# Designing a minibinder against a Uma2 family endonuclease

Our target is a Uma2 family endonuclease from a Thermomicrobiales bacterium.

Target sequence: MVTTRTITAAELLVMGSDVPYELIQGELVSVSPSSIKSNMILSNIHGAIFAFVRSRKLGLLSVGEGGYLLESNPDTVVAPDIGFVVRDRLPDPIPARGYLPVRPDLIVEVISPTDERSEIERKQALYDRIEVPVVWWIDPRRETASVHVPGQPVQVIDRTGQLDGGDLLPGFTLKLAEIFDEL

Starting binder: MKTKDEQLEEAYRDAGRLLARSGGRSSLEDYMRFISIRSRFEELAGDDYTVEDFRRRVLVALDEERRKQ

Structure prediction before any mutation:
């Protein structure tokens, strides 16, 4: 009898592929390439957070393909567009190899035109399950941000508003117009 | 005392066995053991071997272990 089996994070590391993959509860999920516009928006967001975090030594900020091992047995490995881990929750030393086995405190995802709604919902369900304290979904088409905090209604912010770092990044603000009005 | 080549062989065979026995499910501890084995391989190999060399050798060892099962 042939059984469907899950893939481990270690197996993902050795597989090699022309196409990047994530792993959700042991299932491979292909990652679509992002557009140049989505990358510009990501760069604007990352730059603002980086300036704030770095000057205050608040923690580790990742961008792009930095992978996190978020669940085990079966394994979940995702690479959010931006991940932030407060300094006190980082391993010492930070691993030079493989995935960081620490849940981020902030995740930022920039929606790509090729992203399907079901994929976005699956990722948010994961972030809910592992209780990520703050998740920002940036929608370039609608020019909005959706803010997810456990136990709170989703807050939707349009381009007249701003993202607020809250208790996680005290004093941080980022106007949505600055994210989207680069051109 | 084991030679460098024997230690490198042991490392990627240990990794292959670890992957083979997981059955697609492994603990965080097993994951960290895999990372430790990879780090040991890289320390021994220095600049003579690449991450791709490690991956290929581990995949060969994994295939061999799966054929025994």

Every structure and every effect on binding here comes from computational prediction, not from a laboratory test.

## The binder's loop and the helices around it

For the variant with Gly24Ala and Ile35Leu in the binder, the predicted affinity declines. In the starting design, our incumbent, Gly24 sits in a loop and makes a backbone hydrogen bond to target Thr6. Ile35, in helix 2, only grazes target Leu13, Arg97 and Gly98. The variant cannot be placed reliably, so we have no new contacts to read. Glycine allows backbone angles that other residues resist, and this loop may need them.

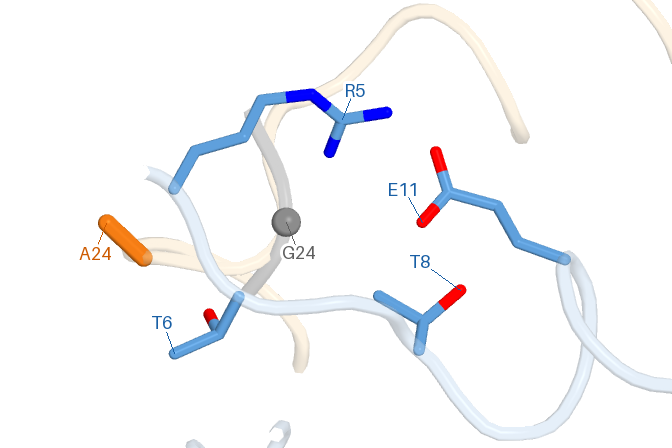
Gly24Ala, laid onto the earlier design's pose, with the old side chain in gray, the new one in orange, and target Arg5, Thr6, Thr8 and Glu11 in blue. Dashes in these pictures mark polar contacts in a single prediction; a bond that most other predictions lack is treated as absent in the text.

The predicted binding verdict for Leu19Ile with Leu62Ile: improved. In helix 1, Ile19 rests against target Ala10, Glu11 and Val14, just as leucine does. In helix 3, position 62 goes from no stable contact to a light touch on target Val14. The branched isoleucines may fit this patch better, though the contacts change too little to say. This variant becomes the incumbent.

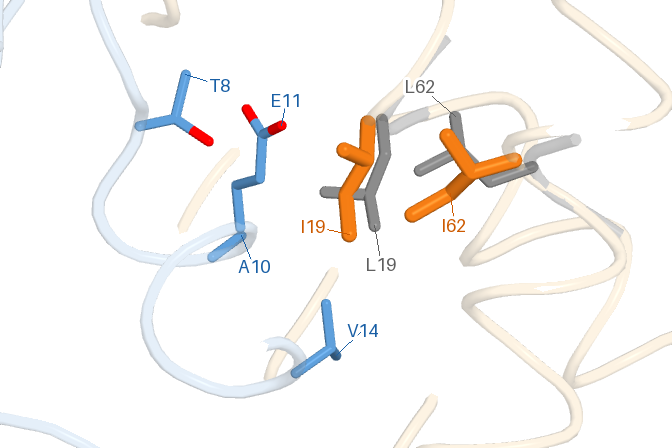
Leu19Ile and Leu62Ile with target Thr8, Ala10, Glu11 and Val14.

The mutant combining Gly24Ser, Glu42Asp and Arg55Glu is predicted to be strongly affinity-reducing. It disturbs the loop's bond to target Thr6, the salt bridge from binder Glu42 to target Arg97, and the place where binder Arg55 lies against target Val14 and Gly16. No dependable binding arrangement emerges, so we cannot divide the blame.

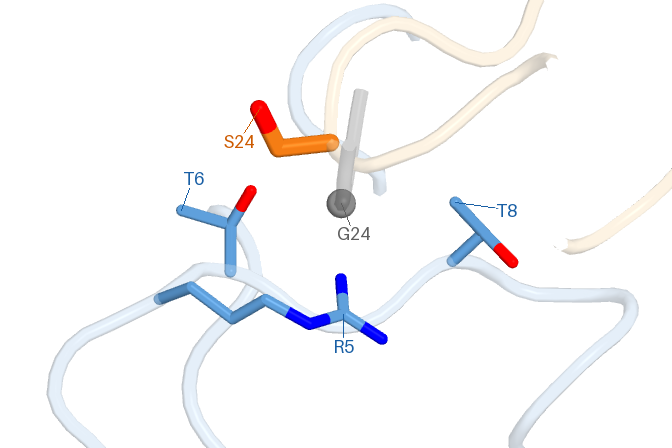
Gly24Ser with target Arg5, Thr6 and Thr8.

Here's the takeaway for Phe34Val with Phe54Asp: modelled binding deteriorates. The Phe34 ring, in helix 2, covers target Ala10, Leu13 and Val14, whereas valine just reaches Ala10. Position 54 in helix 3, previously without a lasting contact, gains a salt bridge to target Arg97. But binder Glu42 lets go of that arginine, and binder Ile19 leaves target Val14. The new charge pair apparently cannot make up for these losses.

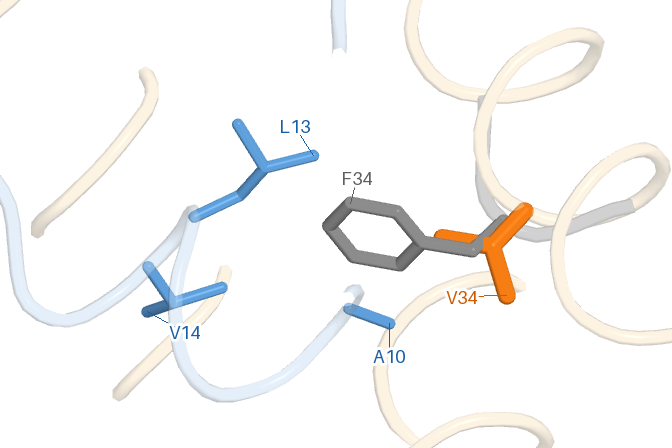
Phe34Val with target Ala10, Leu13 and Val14.

For the Gly24Asp and Arg66Gln variant, the predicted affinity declines sharply. In the incumbent, Arg66 of helix 3 forms a salt bridge with target Glu11, although it also sits near the like-charged target Arg5. Glutamine removes the charge, and the loop again loses its glycine. With no trustworthy model of the complex, either edit could be responsible.

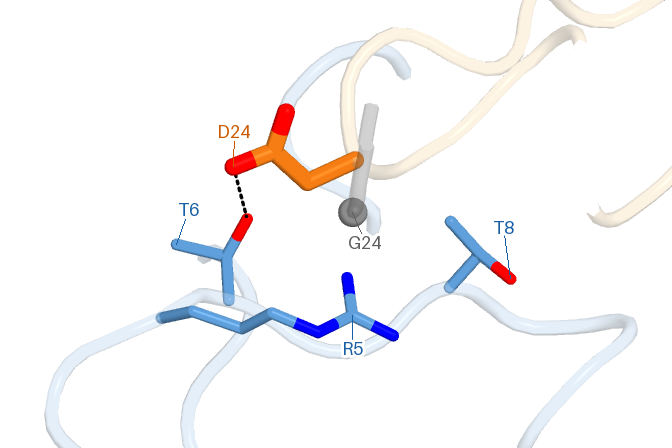
Gly24Asp with target Arg5, Thr6 and Thr8.

The computed binding verdict for Ser22Val with Arg25His: worsened. Position 22, in helix 1, brushes target Thr8 either way. In the loop, Arg25 hydrogen-bonds to the backbone of target Asn73 and leans on Pro74, while histidine merely rests against Asn73. Binder Ser26 and Arg66 pick up contacts with target Thr8 and Arg5, but Gly24 loses its bond to target Thr6, and Ile19 leaves target Val14. That suggests a loop seated less well.

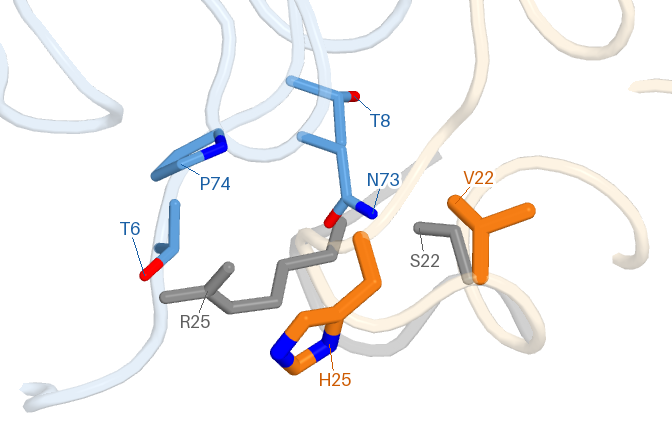
Ser22Val and Arg25His with target Thr6, Thr8, Asn73 and Pro74.

## Around target Leu13, Arg97 and Asn73

The mutant with Ser27Thr, Arg38Trp and Arg55Gln is predicted to be affinity-enhancing. Arg38, in helix 2, holds a positive charge near target Arg97. Tryptophan removes that likely repulsion and lays a broad ring against both Arg97 and Leu13. Gln55 keeps the contact with target Val14 and hydrogen-bonds to the backbone of target Leu13. In the loop, Thr27 now grazes target Ser72, and Ser26 bonds to target Asp75. The credit stays with the group, and all three edits enter the incumbent.

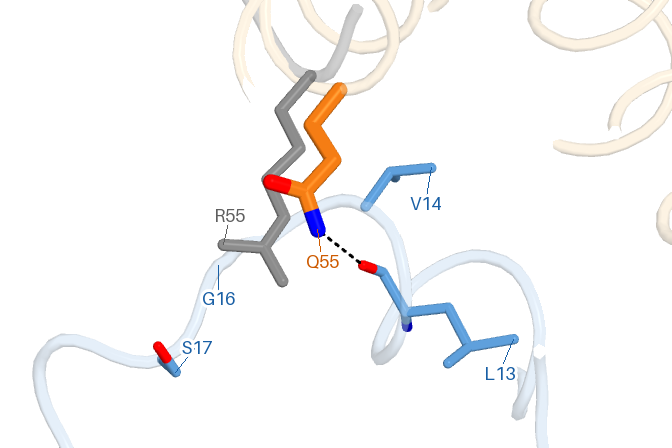
Arg55Gln with target Leu13, Val14, Gly16 and Ser17.

Here's the takeaway for Ser39Asn with Arg57Leu: predicted binding improves. Ser39, in helix 2, has no regular partner, but the longer asparagine reaches target Arg97 with a hydrogen bond. An amide oxygen suits arginine's hydrogen-bond donors well. Position 57 in helix 3 stays clear of the target, though an effect within the binder remains possible. We carry both edits forward.

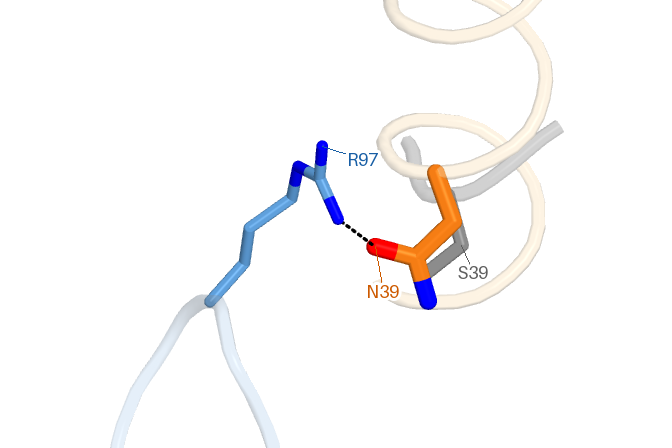
Ser39Asn with target Arg97.

For the Arg25Asn and Ser26Thr variant, the modelled affinity declines. Thr26 keeps the backbone hydrogen bond with target Asn73, touches Thr8 and bonds to Asp75. Asn25, however, only skims its neighbours, where arginine lies firmly against target Pro74. Despite some new packing elsewhere, binder Gly24 and Asn39 lose their bonds to target Thr6 and Arg97. Perhaps the long arginine helps hold the loop in place.

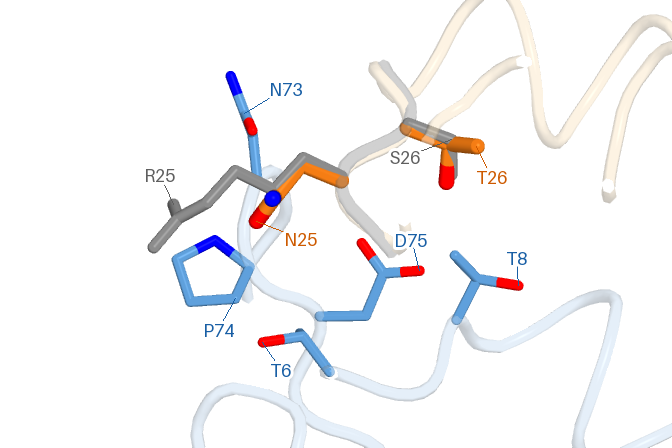
Arg25Asn and Ser26Thr with target Thr6, Thr8, Asn73, Pro74 and Asp75.

The predicted binding verdict for Arg25His, Tyr31His and Glu42Ala: worsened. Tyr31, in helix 2, nestles among target Ala9, Leu13, Leu69 and Tyr99, and hydrogen-bonds to the Tyr99 backbone. The smaller, more polar histidine keeps only Ala9 and Leu69, so it probably underfills this site. His25 trades target Pro74 for a hydrogen bond to Asn73, and Ala42 cannot form a salt bridge with target Arg97. Any of these may contribute.

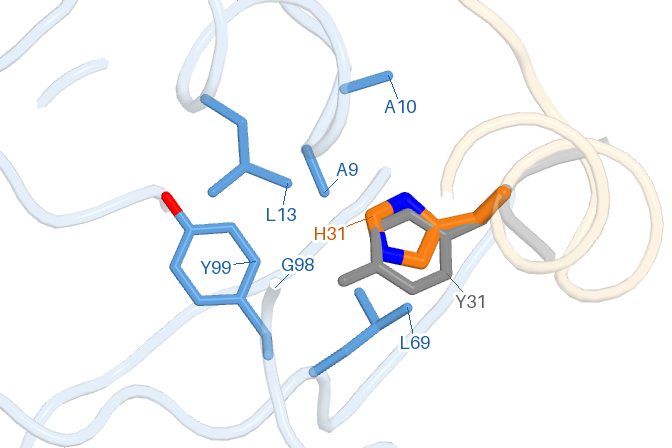
Tyr31His with target Ala9, Ala10, Leu13, Leu69, Gly98 and Tyr99.

The mutant carrying Ile19Leu, Gly24Leu and Gln55Asn is predicted to be strongly affinity-reducing. Leu19 keeps target Ala10 but loses Glu11 and Val14. Leu24 makes no bond to target Thr6, and neighbouring Arg25 comes off target Pro74. Asn55, a carbon shorter than glutamine, still touches target Val14 but misses the Leu13 backbone. New packing by binder Ser26 and Tyr31 evidently does not compensate.

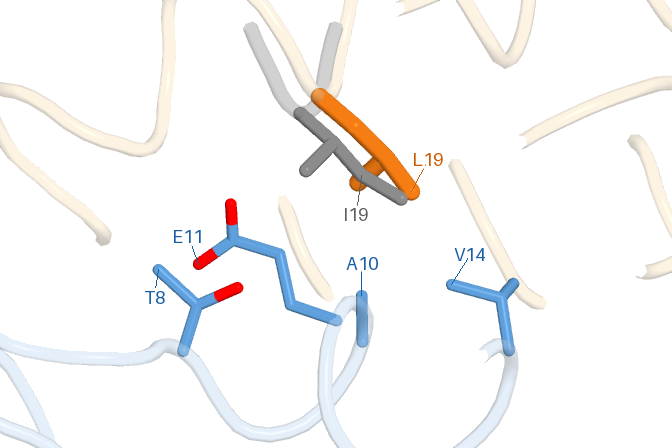
Ile19Leu with target Thr8, Ala10, Glu11 and Val14.

Here's the takeaway for Ile35Leu with Glu42Asp: computed binding holds steady. Leu35 grazes the same target residues as isoleucine, and Asp42 keeps the salt bridge to target Arg97, though with less packing. Binder Asn39 loses its bond to that arginine, while binder Leu28 gains target Pro101. The incumbent stays. Both edits appeared earlier alongside replacements of Gly24, so their tolerance here points suspicion at the accompanying edits.

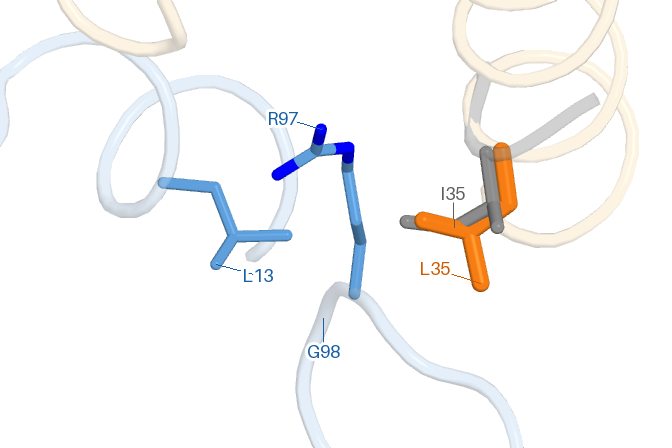
Ile35Leu with target Leu13, Arg97 and Gly98.

## Helices 2 and 3 along target Leu13 to Met15

For the Ile35Val and Gln55Leu variant, the predicted affinity declines sharply. Valine gives up light contacts with target Leu13 and Gly98. Leu55 still sits against target Val14, but its hydrocarbon side chain cannot hydrogen-bond to the Leu13 backbone. Since position 35 touches the target so lightly, the missing bond is the likelier cause.

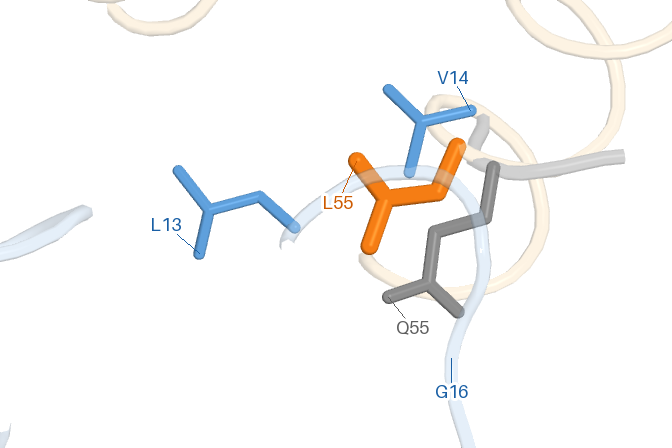
Gln55Leu with target Leu13, Val14 and Gly16.

The modelled binding verdict for Phe54Trp with Leu59Lys: improved. In helix 3, Lys59 keeps leucine's contacts with target Val14 and Met15 and adds a hydrogen bond to the Met15 backbone. Lysine can do both jobs because it has a hydrocarbon stem and a polar tip. Trp54, like phenylalanine, has no lasting target contact, so any contribution is probably indirect. The gain comes even though binder Glu42 loses its salt bridge to target Arg97. This is our new incumbent.

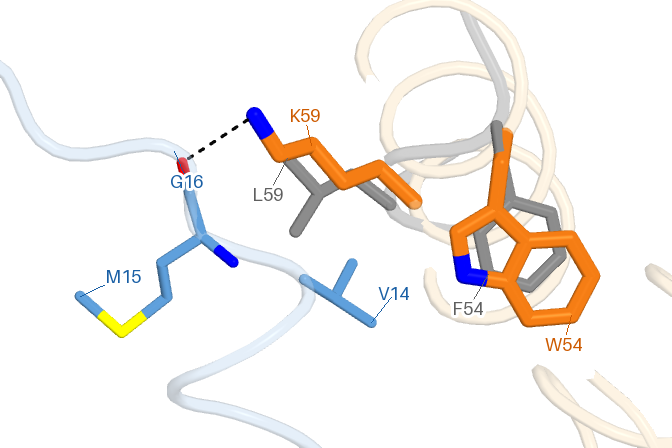
Phe54Trp and Leu59Lys with target Val14, Met15 and Gly16.

The mutant with Ser22Gln and Trp38His is predicted to be affinity-reducing. Gln22 turns a glancing contact with target Thr8 into close packing and a hydrogen bond. Binder Ser26 bonds to target Asp75, and the Glu42 salt bridge returns. But His38 reaches only target Arg97, where tryptophan also covers Leu13. That hydrophobic contact seems to be worth more than the polar gains.

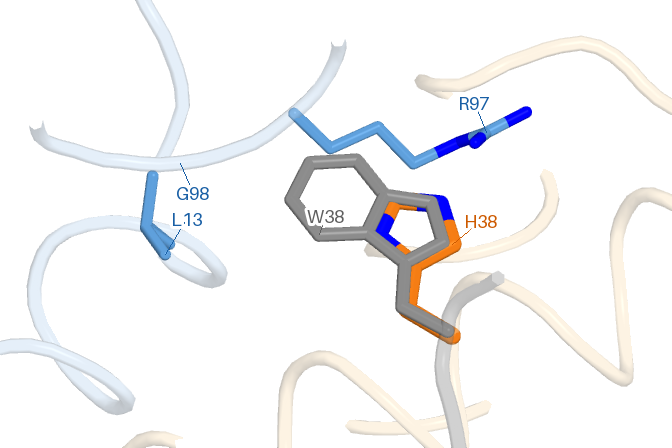
Trp38His with target Leu13, Arg97 and Gly98.

Here's the takeaway for Met32Ala, Gln55Ile and Lys59Phe: predicted binding deteriorates severely. Ala32, in helix 2, gives up a faint contact with target Pro101. Ile55 keeps target Val14 but loses the bond to the Leu13 backbone, and Phe59 disengages from the target altogether. This stretch appears to need hydrogen-bond donors as well as hydrophobic cover.

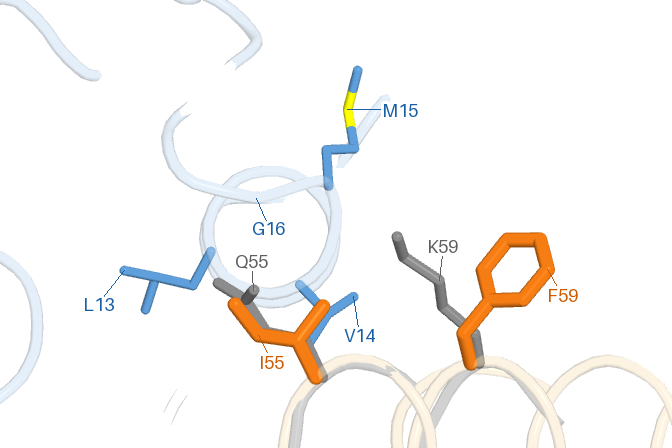
Gln55Ile and Lys59Phe with target Leu13, Val14, Met15 and Gly16.

## What this target asks of a binder

The best design overall is the incumbent, carrying Leu19Ile, Ser27Thr, Arg38Trp, Ser39Asn, Phe54Trp, Arg55Gln, Arg57Leu, Leu59Lys and Leu62Ile. It is predicted to bind far better than the starting design, and its interface is modelled with confidence.

Final binder: MKTKDEQLEEAYRDAGRLIARSGGRSTLEDYMRFISIWNRFEELAGDDYTVEDWQRLVKVAIDEERRKQ

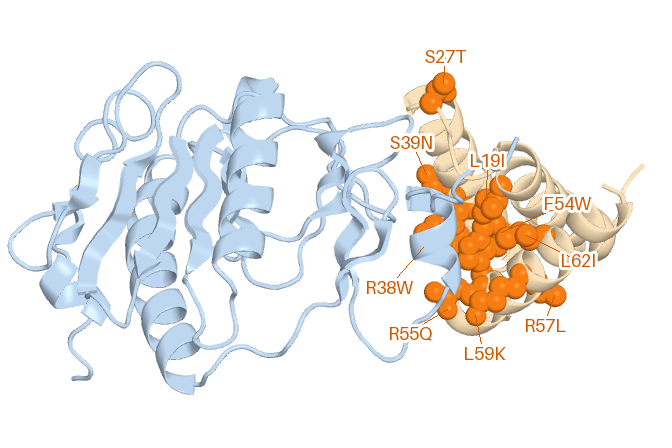
The whole final complex, with the target in pale blue, the binder in pale orange, and side chains that differ from the start as orange spheres.

Because the edits come in groups, preferences at single positions are inferences. The predictions favor large aromatics at binder Tyr31, Phe34 and Trp38, all meeting target Leu13, with Ile19 beside them on target Ala10 and Glu11. Along helix 3, they favor long side chains that rest on target Val14 and donate hydrogen bonds to the nearby backbone: Gln55 to Leu13, and Lys59 to Met15.

In the binder's loop, they favor Gly24 bonding to target Thr6, Arg25 against target Pro74, and the Ser26 backbone paired with target Asn73. Binder Asn39 offers target Arg97 a neutral partner, while the salt bridge from Glu42 looks dispensable. Binder Arg66 pairs with target Glu11, though its value is never isolated.

The predictions argue against replacing Gly24 or Arg25, shrinking the aromatics, or putting a short, acidic or purely hydrophobic side chain at position 55. They also suggest keeping positive charge at position 38 away from target Arg97.